# Side-chain choices in a minibinder for an MmcQ/YjbR family protein

The starting design is an 86-residue helical minibinder that rests its first two helices, and the loop between them, against a mostly helical face of an MmcQ/YjbR family DNA-binding protein. All structures and binding outcomes here come from computation, not measurement.

Target sequence: MSVLSIDDLREMCSALPRVTSDFPFDADTLVFRIHGKIFALMSVNPRGAPPSITLKCEPTFAEMLRSTYDAVTPGYHMNKRHWNSVVVDGTIPPPEIEDMIDHAYRQVLKSLPKSIRES

Starting binder: MKMSKKEIENYLESASEILGKRSKPLIVKYLLFMIEKFLEEGKKYLKEAEALLKYLEDFIEANKIKLSEKDKERLKNIREKIKKLR

Folding the sequences together gives this model.
């Protein structure tokens, strides 16, 4: 039984091709981007709470995840239709967390113009 | 709970995008969810639900996926509901 850390989540996001990250809002909110567009964000200072990550998500998939996992809720401070917040407390297996991150990345990538997406 | 016709059509279009993902357990959960959503409309999308069920069963077999007890029960309930709607 393994629980993903903040560093594990950062590594999963950063391992995706051409991902950049920054702190655009405050010192605690790390944002991950592809071609400047945000696909994931997380607090790097959870203050004793389990790590959590907010992820871009296709609306029907987002609805499914929310109905399946108590740890998945509508995105905090983001468009609730296209974003989920995921609490990483061990109730969701790590490979599924990684797939949610990959899904977020691909959702943003496909929203880009074809010329940008392929570069 | 009741979906519009447009929402059901959107679920059908979204299925192929989701099925291209690498997480086979999430694909199974998504397909179960989609079938259940179609069946909430009674007979209206029964043929679509049956087509997705066939795909799901083939997918499970081809990938040797071990279903959770919860997902086994969902699948049983789906089969029974389709049988009743025919």
């Amino acid at each position: 039984m393994s629980v993903l850390s903040i560093d594990d989540l950062r590594e999963m996001c950063s391992a995706l091709p051409r991902v950049t990250s920054d702190f655009p809002f405050d010192a605690d909110t790390l944002v991950f981007r592809i071609h400047g567009k945000i696909f994931a964000l997380m607090s790097v200072n959870p203050r004793g709470a389990p790590p959590s990550i907010t992820l871009k998500c296709e609306p029907t998939f987002a609805e499914m995840l929310r109905s399946t996992y108590d740890a998945v809720t509508p995105g905090y401070h983001m468009n609730k239709r296209h974003w989920n917040s995921v609490v990483v407390d061990g109730t969701i297996p790590p490979p599924e967390i990684e797939d949610m991150i990959d899904h977020a990345y691909r959702q943003v990538l496909k929203s880009l113009p074809k010329s940008i997406r392929e570069s | 709970m009741k979906m519009s016709k447009k929402e059901i059509e959107n679920y059908l279009e979204s299925a192929s995008e989701i099925l291209g993902k690498r997480s086979k357990p999430l694909i199974v959960k998504y397909l179960l969810f989609m079938i259940e959503k179609f069946l909430e409309e009674g007979k209206k999308y029964l043929k679509e639900a049956e087509a997705l069920l066939k795909y799901l069963e083939d997918f499970i077999e081809a990938n040797k996926i071990k279903l959770s007890e919860k997902d086994k029960e969902r699948l049983k309930n789906i089969r029974e509901k389709i049988k009743k709607l025919r």

From binder helix 1, Tyr11 meets target Thr60 and Glu63, Ser14 hydrogen-bonds to target Glu58, and Ile18 leans on target Phe61. In the loop, Lys21 lies near target Arg106, while Arg22 and Ser23 engage target Asp99. Helix 2 lays Leu26, Tyr30 and Phe33 across the hydrophobic patch of target Phe61 and Met64, flanked by Lys29 at target Thr68 and Lys37 at target Glu63. Residues belong to the binder unless marked as the target's.

## Helix 1 beside target Phe61 and His103

The mutant S14M, P25G, Y45F, R86Q is computed to be strongly favorable and becomes the current lead. Met14 trades serine's hydrogen bond for packing against target Glu58, Phe61 and His103, a surface that plausibly suits a long, flexible, nonpolar side chain. Ser23 gains hydrogen bonds to the backbone of target Pro95 and Glu96, perhaps because glycine near the start of helix 2 lets the loop settle. Positions 45 and 86 make no lasting target contact. No swap can be credited individually.

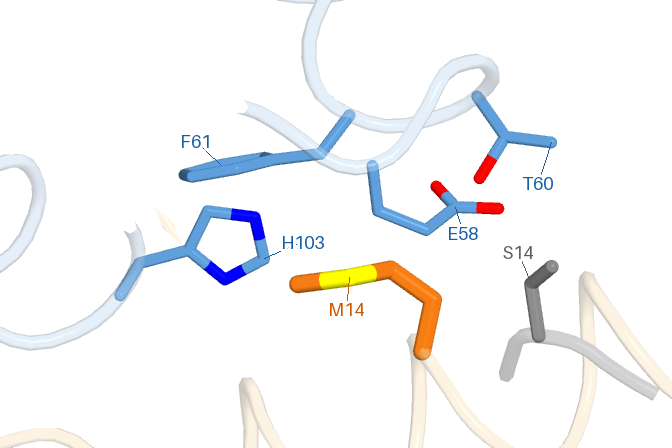
S14M, with the old side chain in gray, the new one in orange, and target Glu58, Thr60, Phe61 and His103 in blue. Each close-up shows one of several predicted models, with close polar atoms joined by dashes; some don't hold up in repeat predictions, and the text doesn't count them.

For M14H, Y30M and E41K, the predicted effect is strongly negative. The mutant cannot be placed reliably on the target, so any explanation rests on the old contacts. Histidine makes position 14 more polar, and Met30 lacks both the hydroxyl that bonds to target Thr60 and the ring that covers target Phe61 and Met64. Glu41 has no steady target partner.

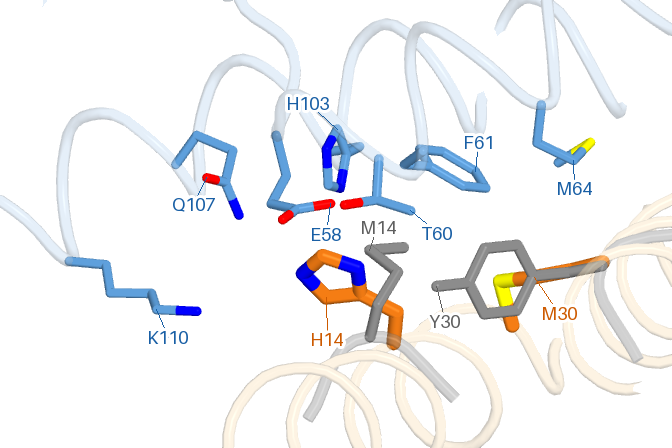
M14H and Y30M near target Glu58, Thr60, Phe61, Met64 and His103.

Combining M14W, K21H and F33L is computed to be very unfavorable, with no dependable bound arrangement. Tryptophan may be too bulky for methionine's place. His21 probably cannot keep the salt bridge that Lys21 makes to target Asp102 in the current lead, and Leu33 offers target Glu63 and Met64 less surface than a ring.

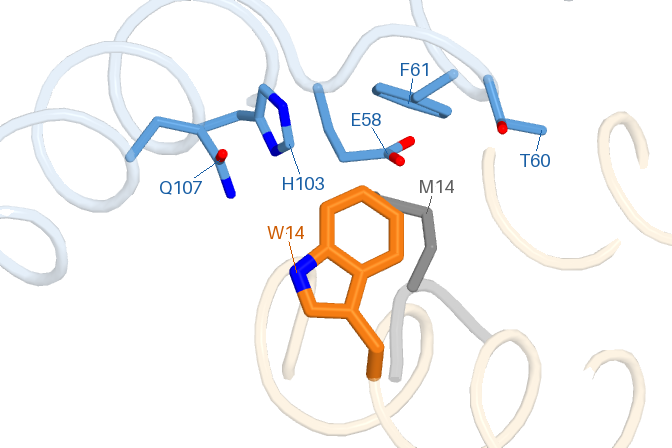
M14W beside target Glu58, Phe61 and His103.

## The loop and the target's acidic patch

K21E, R22L and K29R together have a large negative predicted effect. The binder's position becomes uncertain, and charge is a likely reason. Glu21 brings an acid toward target Asp99 and Asp102, while Leu22 cannot form arginine's salt bridges with target Glu98 and Asp99. K29R, beside target Thr68, preserves its charge.

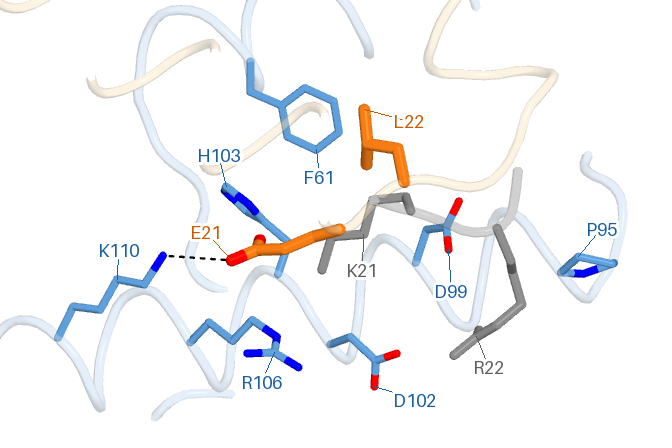
K21E and R22L with target Asp99, Asp102 and Arg106.

## Helix 2 across target Phe61 and Met64

With Y11H, G25Y, Y30N and F33Y, the computed result is highly unfavorable, and no clear docking emerges. Asn30 is probably too short and polar to cover the hydrophobic patch, and His11 offers target Thr60 a smaller ring. Tyr25 adds bulk near target Glu96, while Tyr33 adds a hydroxyl near target Glu63 and Met64.

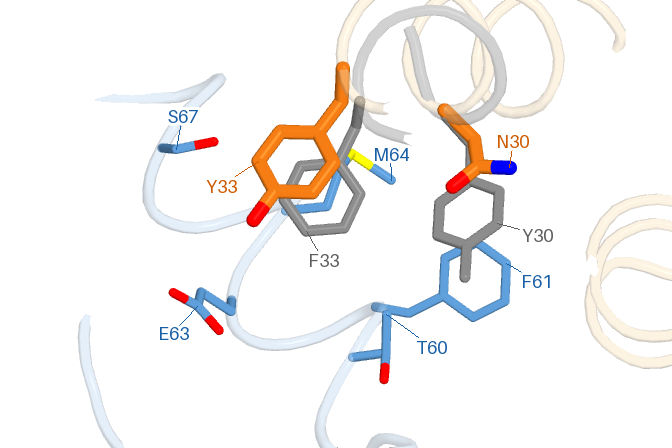
Y30N and F33Y facing target Thr60, Phe61, Glu63 and Met64.

The predicted effect of Y11V, E13K and L26R is sharply negative, leaving the complex poorly defined. Leu26 normally lies against target Phe61 and Glu96. Arginine could pair with the acid, but burying its charge beside the ring may cost more. Val11 has less reach toward target Thr60, whereas Glu13 only grazes target Lys110 to begin with.

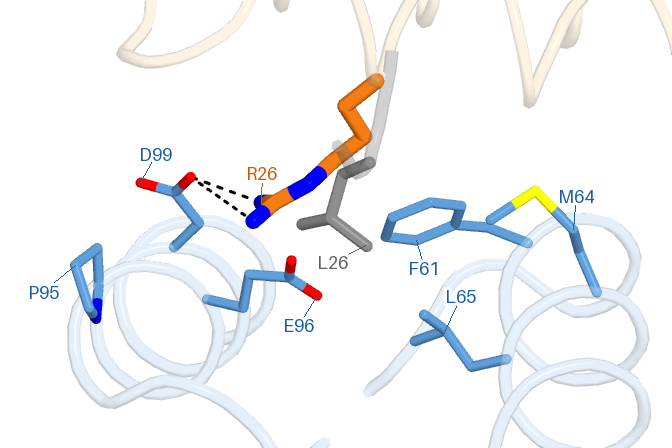
L26R among target Phe61, Met64, Leu65 and Glu96.

A mutant carrying E17G, L26F and Y30F is computed to be strongly unfavorable and has no trustworthy placement. Gly17 cannot make glutamate's hydrogen bond to target His103 and may loosen helix 1. Phe30 keeps the ring but lacks the hydroxyl for target Thr60, and Phe26 may crowd target Phe61.

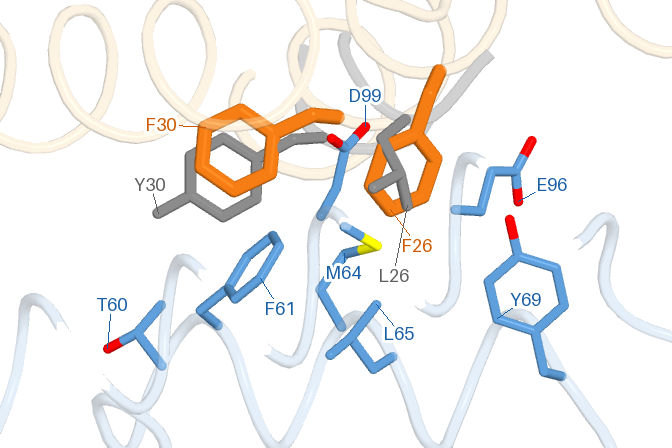
L26F and Y30F against target Thr60, Phe61, Met64 and Glu96.

## Both helices and the rim of the patch

For M14S, E17A, S23D and L26S, the prediction is strongly negative, with the binding geometry unresolved. The serines remove nonpolar bulk from around target Phe61, and Ala17 has no side-chain group to bond with target His103. Asp23 likely adds repulsion, since that loop position sits against target Glu96 and Asp99.

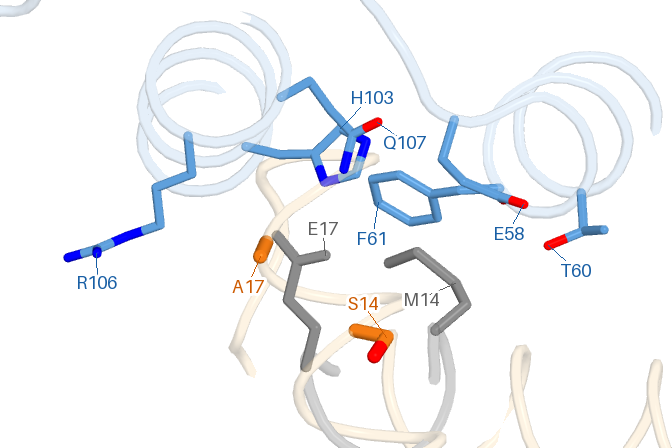
M14S and E17A, laid onto the current lead's pose, near target Glu58, Phe61 and His103.

Pairing E17Q with I18A is computed to be very unfavorable. Gln17 loses the hydrogen bond to target His103 and only brushes target Arg106, while Ala18 no longer reaches target Phe61. Met14 also parts from target His103, and Lys21 from target Asp99 and Asp102. This turn of helix 1 appears to position its neighbors, though either swap could be responsible.

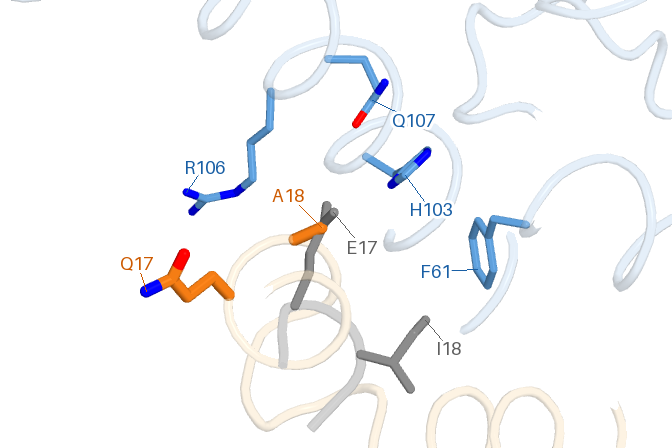
E17Q and I18A with target Phe61, His103 and Arg106.

N10F, F33V and K37R give a large negative predicted effect and no convincing fit. Valine, short and less suited to a helix, probably cannot replace Phe33 against target Glu63 and Met64. Arg37 retains the charge that pairs with target Glu63 but alters its geometry. Phe10 introduces a ring where asparagine only skims target Glu58.

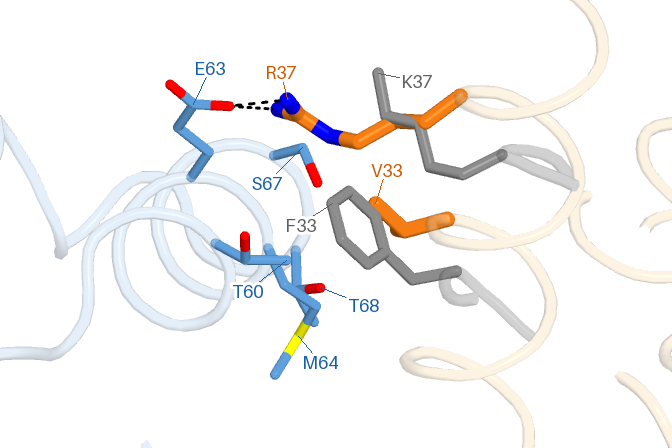
F33V and K37R near target Glu63, Met64 and Ser67.

The combination M14S, E17Q, G25P is computed to be highly unfavorable. Ser14 gives up methionine's packing, and Gln17 and Pro25 have no steady target partner. The loop suffers too, as Lys21 leaves target Asp99 and Asp102, and Ser23 loses its bond to the backbone of target Pro95. Because positions 14 and 25 revert to their starting residues, this fits a role for either in the earlier gain, but E17Q clouds the comparison.

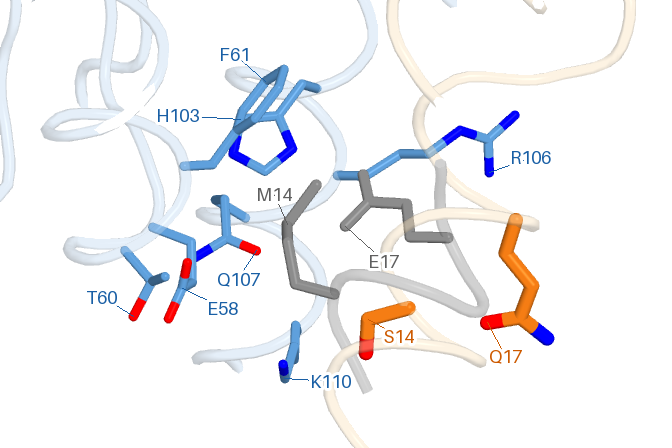
M14S and E17Q beside target Glu58, Phe61, His103 and Lys110.

## The binder's outer surface

For S16K and D71E, the predicted effect is positive, and this mutant becomes the current lead. Neither position, on helices 1 and 4 respectively, holds a target contact before or after. Elsewhere, Lys29 gains packing against target Met64 and a salt bridge to target Glu96. Added positive charge may suit the acidic site, but direct contacts at the swapped positions do not explain the gain.

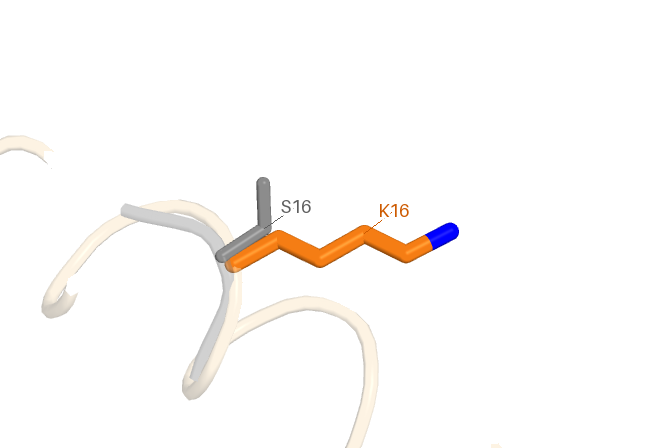
S16K, with no target residue close enough to be drawn.

## The contact face from target Thr60 to Asp99

Y11Q, E17S and R22K are together computed to be strongly unfavorable. Gln11 loses tyrosine's contact with target Thr60, and Ser17 does not bond to target His103. Lys22 settles against target Asp99, which Arg22 only grazes in the current lead. That apparently cannot offset wider losses, as Met14 leaves target Phe61, Lys29 leaves target Met64, and Tyr30 loses its hydrogen bond to target Thr60.

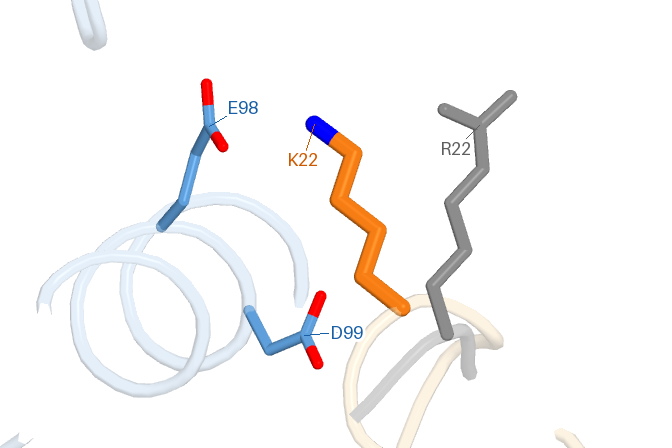
R22K next to target Glu98 and Asp99.

Swapping in Y30N and F33D has a strongly negative predicted effect, and the mutant finds no reliable seat. Both rings covering target Met64 become short polar groups, probably leaving the hydrophobic patch exposed. Asp33 may also repel target Glu63.

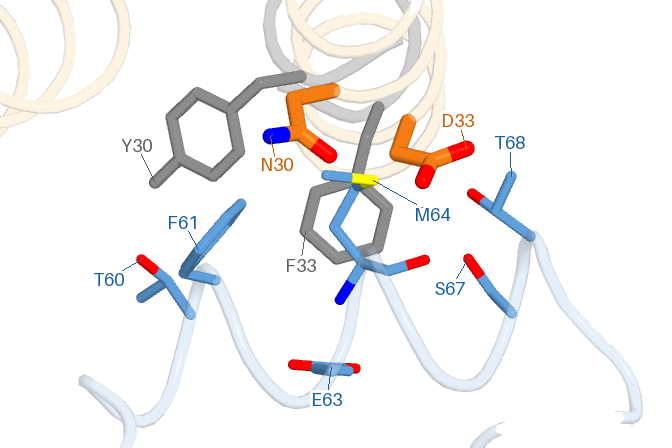
Y30N and F33D, laid onto the current lead's pose, with target Thr60, Phe61, Glu63 and Met64.

The computed outcome for I18M, R22E, I27M and E61K is very unfavorable. Met18 lies against target Glu58 instead of target Phe61, and its backbone bonds to target His103 and Arg106, suggesting that the binder has shifted. Lys21 loses target Asp99 and Asp102, and Ser23 its bond to target Pro95, perhaps because the acidic patch repels Glu22. Binder positions 27 and 61 remain without steady target contacts.

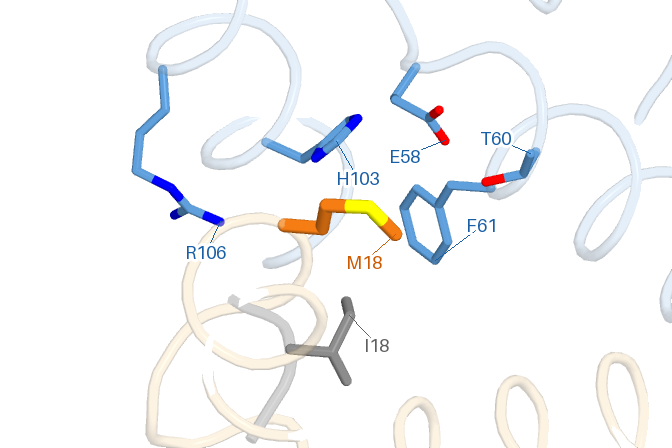
I18M, with the old binder laid onto the new pose, near target Glu58, Phe61, His103 and Arg106.

E17R with F33L is computed to be strongly unfavorable, and how it would dock is unclear. Arg17 replaces the partner of target His103 with a positive charge near target Arg106. Leu33 stays hydrophobic but may cover target Glu63 and Met64 less fully than phenylalanine.

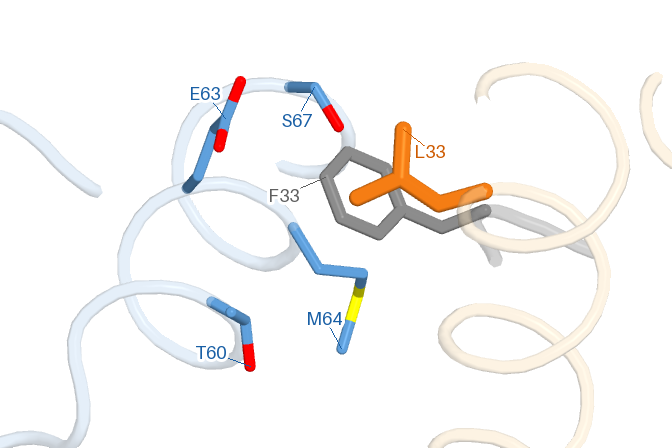
F33L, laid onto the current lead's pose, beside target Glu63 and Met64.

For I18L, E61K and E73K, the predicted effect is positive, making this mutant the current lead. Leu18 keeps the contact with target Phe61 that is lost in the alanine and methionine mutants, and leucine generally suits a helix better than isoleucine. Ser23 now rests against target Pro95, giving up its hydrogen bond there and its packing with target Glu96. The new lysines, on helices 3 and 4, make no steady target contact but may help through overall charge. The contacts do not settle which swap matters.

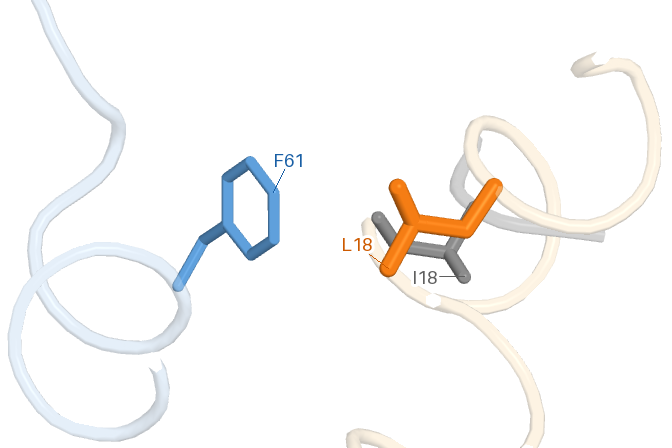
I18L against target Phe61.

## The whole interface

The best design carries S14M, S16K, I18L, P25G, Y45F, E61K, D71E, E73K and R86Q. It is computed to be far more favorable than the start, with a confidently predicted interface.

Final binder: MKMSKKEIENYLEMAKELLGKRSKGLIVKYLLFMIEKFLEEGKKFLKEAEALLKYLEDFIKANKIKLSEKEKKRLKNIREKIKKLQ

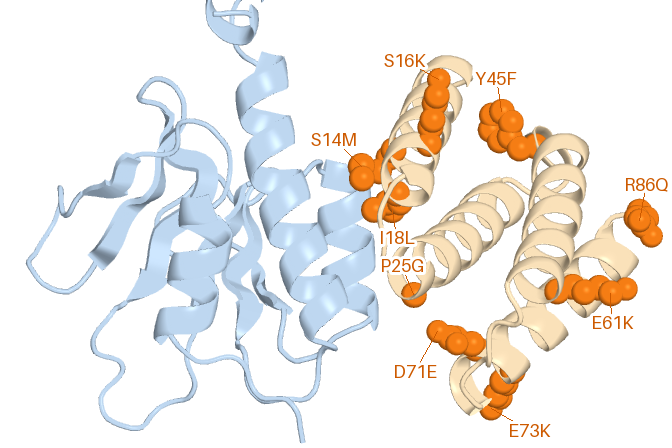
The final complex, with the target in pale blue, the binder in pale orange, and side chains that differ from the start as orange spheres.

The predictions favor hydrophobic cover over target Phe61 and Met64: flexible methionine at binder position 14, branched aliphatic side chains at 18 and 26, and aromatic rings at 30 and 33, with Tyr30 also bonding to target Thr60 and Tyr11 resting against it. Around that core they favor matched polar partners, namely Glu17 for target His103, small neutral Ser23 for target Asp99, and Lys21, Lys29 and Lys37 for target Asp102, Glu96 and Glu63 respectively.

Every mutant combines swaps, so these preferences are inferences. Within that limit, the predictions argue against shrinking or charging the core side chains, putting bulky rings at 14 or 26, replacing Glu17, and bringing acids into the loop that faces the target's acidic patch.